Interviewer: The target is a guanylate cyclase from Actinomycetota, possibly one domain of it.
Target sequence: MSGVSISLDEALDLTRTGDVWLFRGRTVPDRAIQMTTNSPVNHVGMSVVIDDLPPLMWHAELGRSLPDMWSGTHQRGVQLHDLRDAVVVWATKYGQRGWLRQLDRPVTREMEDGLLRAIARLDGTPFPSTARLAGRWLRGRVPVFRRGARDAALETAYCAEVVAATYQEMGLLPTGRNPNWYDPGRFWSGDDLELTSGARLGGEIPVRIPPGARPTPRTPESTG
Starting binder sequence: MRRIDSDDEDLIRFVLYLAKEFGLKRGDSLNDNAPSFDDDHLDHENVKSVWVRRLKDDDGDDFLMVFVEFKDGSVRPFFVRGPDKYADYILDR

Co-folded model of the target and the binder:
Amino acid sequence: MSGVSISLDEALDLTRTGDVWLFRGRTVPDRAIQMTTNSPVNHVGMSVVIDDLPPLMWHAELGRSLPDMWSGTHQRGVQLHDLRDAVVVWATKYGQRGWLRQLDRPVTREMEDGLLRAIARLDGTPFPSTARLAGRWLRGRVPVFRRGARDAALETAYCAEVVAATYQEMGLLPTGRNPNWYDPGRFWSGDDLELTSGARLGGEIPVRIPPGARPTPRTPESTG
Amino acid sequence: MRRIDSDDEDLIRFVLYLAKEFGLKRGDSLNDNAPSFDDDHLDHENVKSVWVRRLKDDDGDDFLMVFVEFKDGSVRPFFVRGPDKYADYILDR
């Protein structure tokens, strides 16, 4: 059982397309979500590493801290972020511990095309309304808190669905199963998640965040 | 993906033009906000590189996946539909 961790810089150098990022929070609402989803994690995202581009995070989230790369605005939903900035925000601003799980193989050209098609199809998709989701996976299973807890529970469930849908397009999960079947706990235990063609996610590698780390300041060129 | 370096200014300008003119907006998305760019914000002088891949959507129609990498380290995706001859021009060079 490895207790070995890696630095954020090492993780950024090591990660490849298809690797999965997992985050676990410690607040009362975070832990309530973990209990009701029967999973140890609050958020799941996927690495996107294309040639010499900076690594990117592909996930659904609330858009409170980082602008959506496609629109340039703060939006809820499925979006890309700079990978380093996303990990830093989740670890520092949201106070969650993070892990990396590596896909056991590099993606092929065909798998990368599938990823890019999934991004083109899903980028900018908003979260389902609470009414549409509550009957499917939250209503009977998650105690609903009236303030921010409902949004956080939706984010937790939907982020896993997005990674699962993307894996399906990449040929890593069976296409006959609805991606909403995959909750975040499916990605925490590699033994329970059966990928196609013998592919596997590696063990959880804790990632250390430097003290005082902040998202990279970026000033867009802005003129009237 | 096909890389276009910043020193190929004419090709960079052409791809940025296509992103502005033929960039996809999601008709059924709650994200109705167009990308917050206009002609002044997408300037080839700020671009380090552009990465392009031709793909097919679910209907079998071609589109270009485009990533623009800016000199400040930021990256922005575009989903471009346009006449096939424009994609051919970019990718055959």
Every structure and binding effect we discuss is a computed prediction, not a laboratory measurement. The first step makes two swaps on neighbouring strands of the binder, L55W and F67Y. What happens?

Designer: A large predicted loss, so the starting design stays the best design so far. Before the swaps, the binder's L55 touches the target's D113 and L116, while F67 sits against the target's I50, L53, L56 and L116. Afterwards the model doesn't place either new side chain reliably, so there are no new contacts to read. One possible reason is that Y67 brings a polar hydroxyl to a largely greasy patch, but W55 arrives at the same time and could be just as responsible.

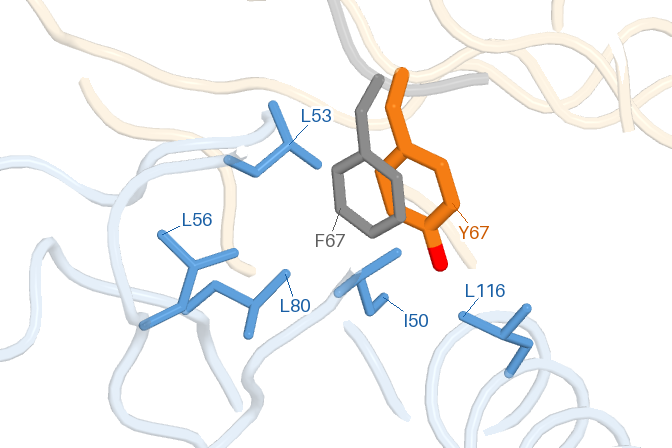
F67Y, laid onto the earlier design's pose, with the old side chain gray, the new one orange and the target's I50, L53, L56, L80 and L116 blue. The close-ups each come from a single predicted structure, whose polar contacts are dashed; a bond that most other predictions lack is treated as absent in the text.

Interviewer: Next come L30M, in a loop, and V75M, on the last strand. Both put methionine where a smaller or branched side chain was. How does the pair fare?

Designer: The pair is predicted to destabilize the complex by a large margin, and neither swap is kept. M30 loses the contact L30 had with the target's P126. M75, though, still rests on the same three residues as V75: the target's L53, P54 and M69. Nearby, the binder's W51 even gains a hydrogen bond to the target's D52. The contacts don't account for a drop this large.

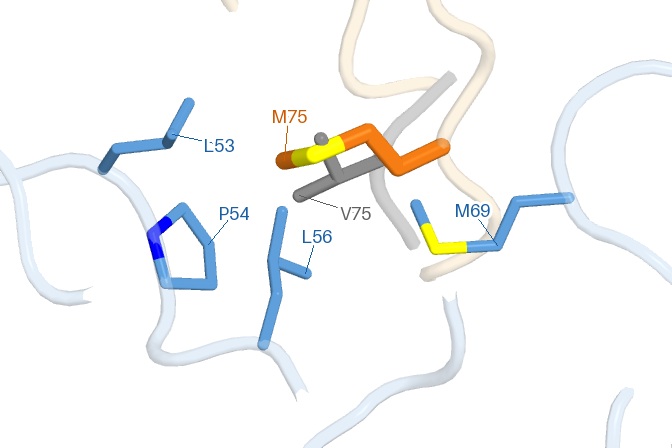
V75M beside the target's L53, P54, L56 and M69.

Interviewer: Now three strand positions change at once: W51T, F63M and F67V. What do the predictions say?

Designer: Another large predicted loss, and the best design so far is still the starting one. W51 had been lying against the target's D51, D52 and L53, F63 against its A120, and F67 against its I50, L53, L56 and L116. None of the replacements gets a dependable position in the model. All three swaps remove an aromatic ring, which probably costs contact surface, but the step can't say which removal matters most.

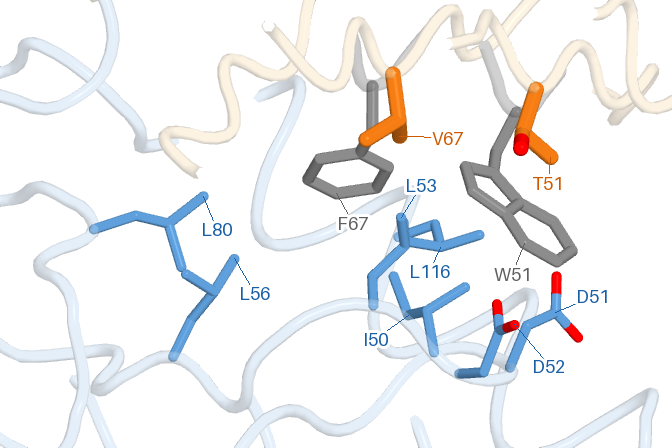
W51T and F67V beside the target's I50, D51, D52, L53, L56, L80 and L116.

Interviewer: The following step combines N31D, in a loop, with R76Y, on the last strand. Does the binder tolerate them?

Designer: Not according to the predictions, which show a large loss; both swaps are dropped. N31's side chain had hydrogen-bonded to the backbone of the target's G124, and R76's to the backbone of its W70. D31 now has only slight contact with the target's T73 and H74, and Y76 only slight contact with its M69 and W70. The whole pose moves as well, and the binder's R3 loses its salt bridge with the target's D52. Losing those polar contacts may explain the result, though the two swaps can't be separated.

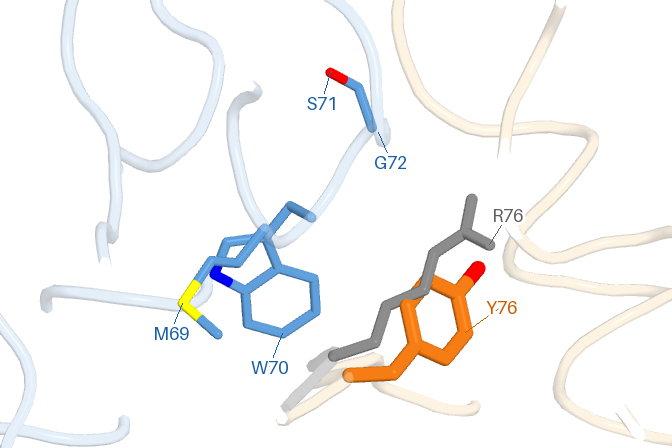
R76Y beside the target's M69, W70, S71 and G72.

Interviewer: Here W51 becomes tyrosine, W51Y, and F78 on the last strand becomes arginine, F78R. What is the effect?

Designer: This pair brings a predicted gain and becomes the best design so far, so Y51 and R78 carry forward. Y51 keeps contact with the target's D51 and L53 but gives up D52. F78 had no lasting contact with the target, whereas R78 lies against the target's W70 and its side chain hydrogen-bonds to that residue's backbone. The new contact at 78 is a plausible source of the gain, since phenylalanine's side chain can't hydrogen-bond, but W51Y may contribute too.

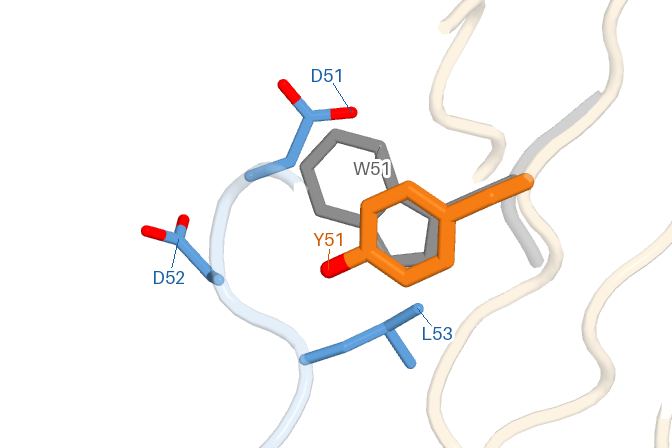
W51Y beside the target's D51, D52 and L53.

Interviewer: With Y51 and R78 in place, the next step swaps two arginines for small residues, R53A and R78G. What follows?

Designer: A predicted loss, so both arginines stay. R53, on the second strand, forms salt bridges with the target's E112 and D113, despite sitting close to the like-charged R109. A53 has no charge to offer and only grazes the target's L116. G78 likewise loses the hydrogen bond to W70's backbone and nearly all contact with that residue. The missing charge at 53 is a likely factor, but the pose shifts and both positions change together.

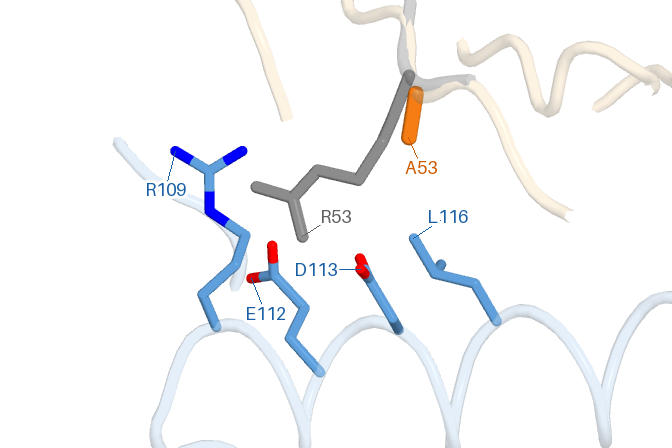
R53A beside the target's R109, E112, D113 and L116.

Interviewer: What about a set of milder replacements: R26Q and D28N in a loop, with R53K on the strand?

Designer: Mild or not, they come with a large predicted loss, and none is kept. R26 had salt bridges with the target's D68 and D123 and lay against its W70; Q26 turns up beside the target's D52, L53 and P54 instead. N28 gains a hydrogen bond from its own backbone to the target's D51. K53 keeps a positive charge but pairs with the target's D123 rather than with E112 and D113. The binder has settled differently, perhaps because uncharged Q26 can't hold R26's salt bridges, though R53K may matter as much.

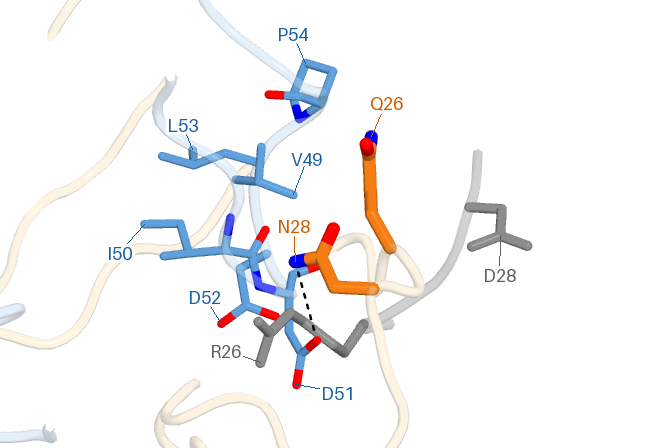
R26Q and D28N, with the old binder laid onto the new pose, near the target's V49, I50, D51, D52, L53 and P54.

Interviewer: R3K, on the first strand, and F79Y, on the last, come next. Any difference?

Designer: Practically none is predicted, and the best design so far keeps R3 and F79. K3 preserves the salt bridge with the target's D52. Y79 stays against the target's W70, I119, A120 and D123, and adds a hydrogen bond to D123. Both swaps keep the character of the side chain, positive at 3 and aromatic at 79, which probably explains the small effect.

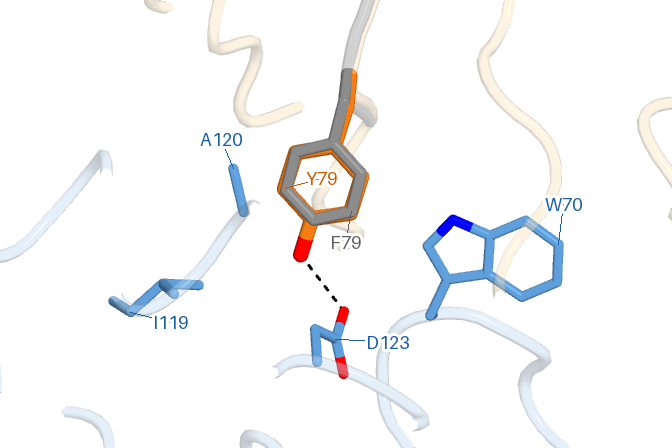
F79Y beside the target's W70, I119, A120 and D123.

Interviewer: Then D43Y in a loop, R53F on the second strand and E69N on the third. How does that trio do?

Designer: It is predicted to destabilize the complex strongly, so nothing carries over. F53 now sits against the target's I50 and L116, and the salt bridges with E112 and D113 are gone. N69 does gain hydrogen bonds to the target's D52, while D43 had only slight contact to begin with. The pose shifts, and R3 loses its salt bridge with D52. Giving up the charge at 53 is a reasonable suspect, though not an isolated one.

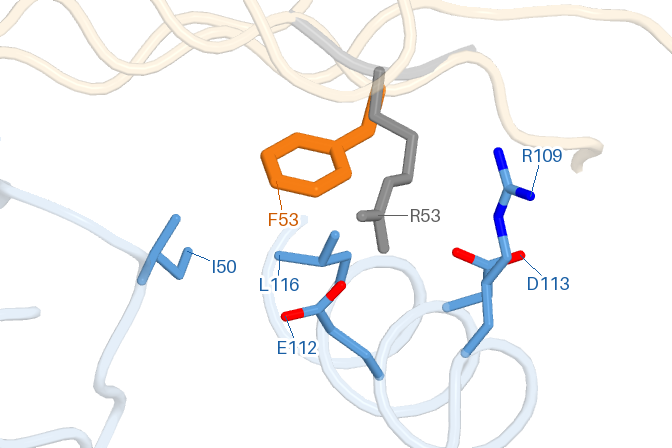
R53F beside the target's I50, R109, E112, D113 and L116.

Interviewer: Another trio: L24P in a loop, D40S in a helix and F79V on the last strand. Where does it land?

Designer: Level with the best design so far, which therefore stays as it is. V79 still touches the target's W70 and A120 but drops I119 and D123. L24 and D40 had only slight contact, and their replacements have none that lasts. The pose moves: R26 loses its contacts with the target's D68, W70 and V78, while N31 gains a hydrogen bond to the backbone of D123. Those losses and gains may roughly cancel.

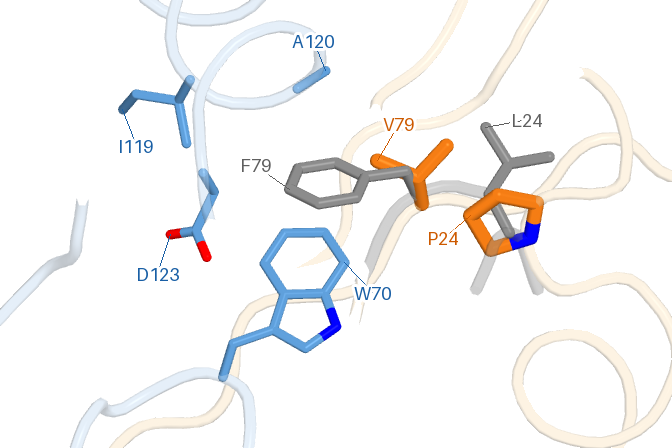
L24P and F79V near the target's W70, I119, A120 and D123.

Interviewer: Two acidic or basic residues change now, K25E in a loop and E69L on the third strand. What is predicted?

Designer: No real change, and neither swap is adopted. Residue 25 has no lasting contact with the target either way. E69 rests on the target's L53, while L69 moves to its neighbour P54. Meanwhile Y51 gains a hydrogen bond to the target's D52, and V75 loses L53. One contact seems to be traded for another, so position 69 doesn't appear to depend on its negative charge.

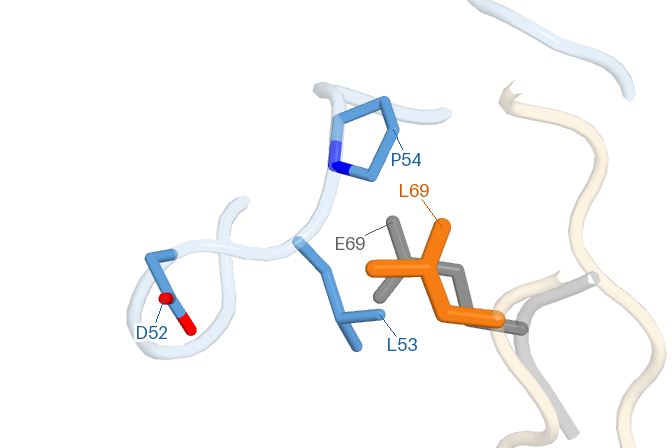
E69L beside the target's D52, L53 and P54.

Interviewer: The next step joins G27A, in a loop, with F67M and R76I on strands. What is the result?

Designer: A predicted loss, and F67 remains in the best design so far. F67 touches the target's I50, L53 and L116 at this stage; M67 keeps only L53. I76 has slight contact with the target's M69 and W70, much as R76 did, and A27 adds only light contacts. The reduced contact at 67 probably hurts, but the other swaps are not ruled out.

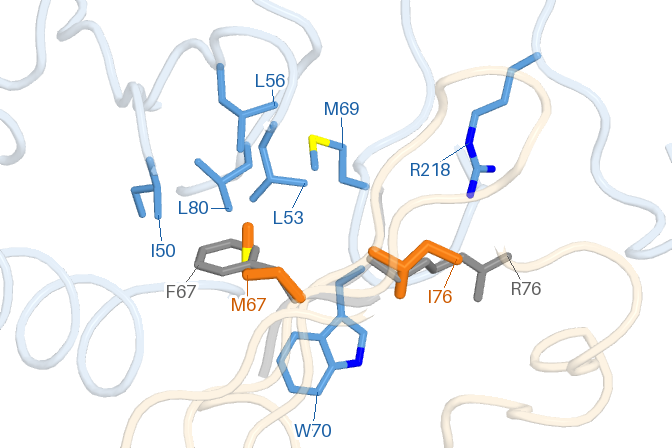
F67M and R76I near the target's I50, L53, L56, M69, W70, L80 and R218.

Interviewer: Now L30N in the loop, with tyrosine at two strand positions, R53Y and F63Y. Does tyrosine suit them?

Designer: The combination carries a large predicted loss and is set aside. Y53 reaches the target's I50 and L116 and hydrogen-bonds to its D51, yet the salt bridges with E112 and D113 disappear. Y63 still rests on the target's A120, as F63 did, and residue 30 has no lasting contact before or after. The lost charge at 53 again looks like a probable cause, with F63Y not excluded.

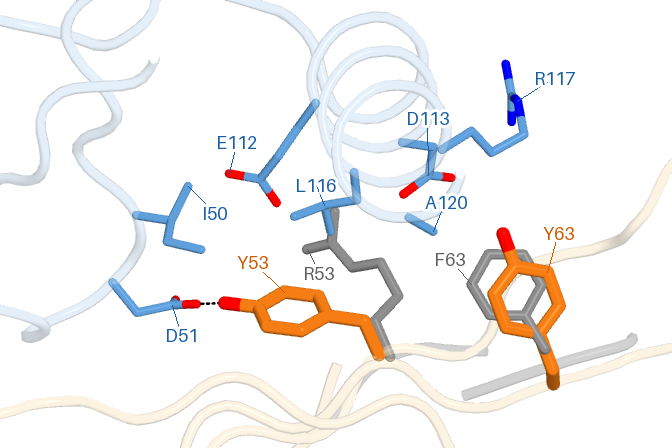
R53Y and F63Y near the target's I50, D51, E112, D113, L116, R117 and A120.

Interviewer: R26K, Y51F and R53E follow, so one of the arginines becomes acidic. What then?

Designer: Again the predicted loss is large, and none of the three is kept. E53 faces the target's E112 and D113 with the same negative charge, so repulsion probably replaces attraction. K26 has no lasting contact, where R26 had salt bridges with the target's D68 and D123. F51 touches the target's I50 and D51 but no longer L53. The pose shifts too, so the blame can't be divided cleanly.

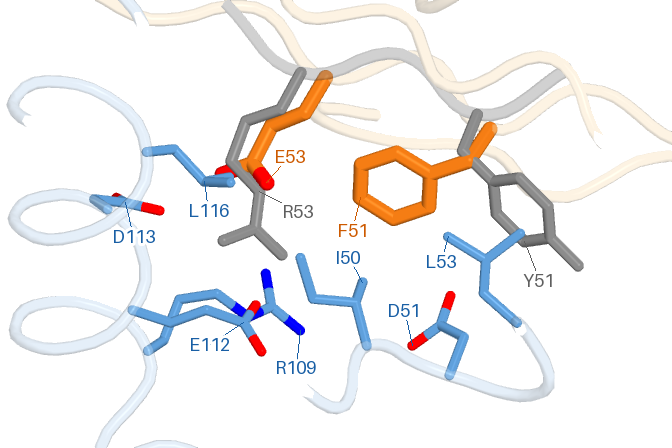
Y51F and R53E near the target's I50, D51, L53, R109, E112, D113 and L116.

Interviewer: The next pair is D28S, in the loop, and R78Y, on the last strand. How does it compare?

Designer: It shows a predicted loss, so R78 and D28 stay. Y78 has no lasting contact with the target, whereas R78 lay against W70 and hydrogen-bonded to its backbone. D28 had only light contact with the target's R121 and T125, and S28 has none that lasts. Losing the contact at 78 is a plausible reason, though the pose also moves and R26 lets go of the target's D68 and W70.

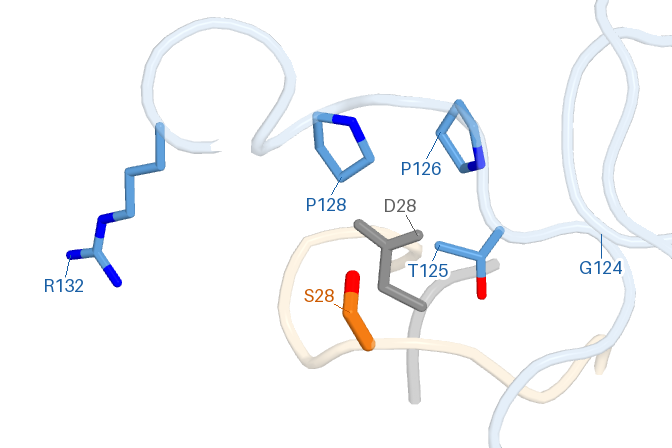
D28S near the target's G124, T125, P126, P128 and R132.

Interviewer: And M65F and E69K on the third strand, together with G82P in a loop?

Designer: These three together are predicted to stabilize the complex, and they become the best design so far. M65 touched only the target's L116; F65 touches L116, I119 and A120. K69 still rests on L53, and its side chain now hydrogen-bonds to the backbone of the target's D52. Residue 82 has no lasting contact before or after. F67 does lose I50 and L116. The wider nonpolar contact of F65 may help, but the step doesn't separate it from E69K or G82P.

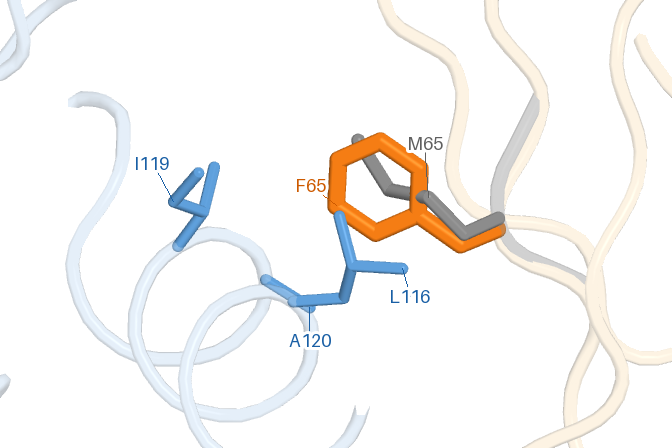
M65F beside the target's L116, I119 and A120.

Interviewer: That is the last step. Which design finishes on top?

Designer: The one just described. It carries W51Y, F78R, M65F, E69K and G82P, and it shows a predicted gain over the starting design.
Final binder sequence: MRRIDSDDEDLIRFVLYLAKEFGLKRGDSLNDNAPSFDDDHLDHENVKSVYVRRLKDDDGDDFLFVFVKFKDGSVRPRFVRPPDKYADYILDR

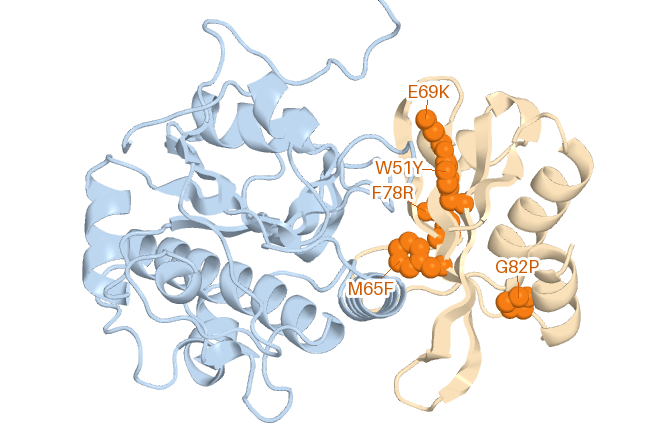
The whole final complex, target pale blue and binder pale orange, with the side chains that differ from the start as orange spheres.

Interviewer: So what does this target want from a binder?

Designer: The predictions favor arginine at 53, facing the target's E112 and D113. Alanine, lysine, phenylalanine, tyrosine and glutamate all come with losses there, though always alongside other swaps. They also favor phenylalanine at 67, against the target's L53, L56 and L80; tyrosine, valine and methionine each appear in losing combinations.

Arginine at 78 looks useful for the target's W70: it arrives with a gain, and glycine and tyrosine there come with losses. Phenylalanine at 65 suits the nonpolar surface of L116, I119 and A120, and tyrosine at 51 suits D51, D52 and L53, but each was tried only in company.

Some positions are more forgiving. Position 3 accepts lysine in place of arginine, keeping a positive charge near D52. Position 79 accepts tyrosine or valine, and 69 accepts leucine, with lysine there in the final design.

What to avoid, on these predictions, is removing or reversing the charge at 53, or trimming the aromatic side chain at 67. Changes at 26, 55, 63, 75 and 76 also coincide with losses, but their own share is unresolved. Testing those swaps singly would show which ones matter.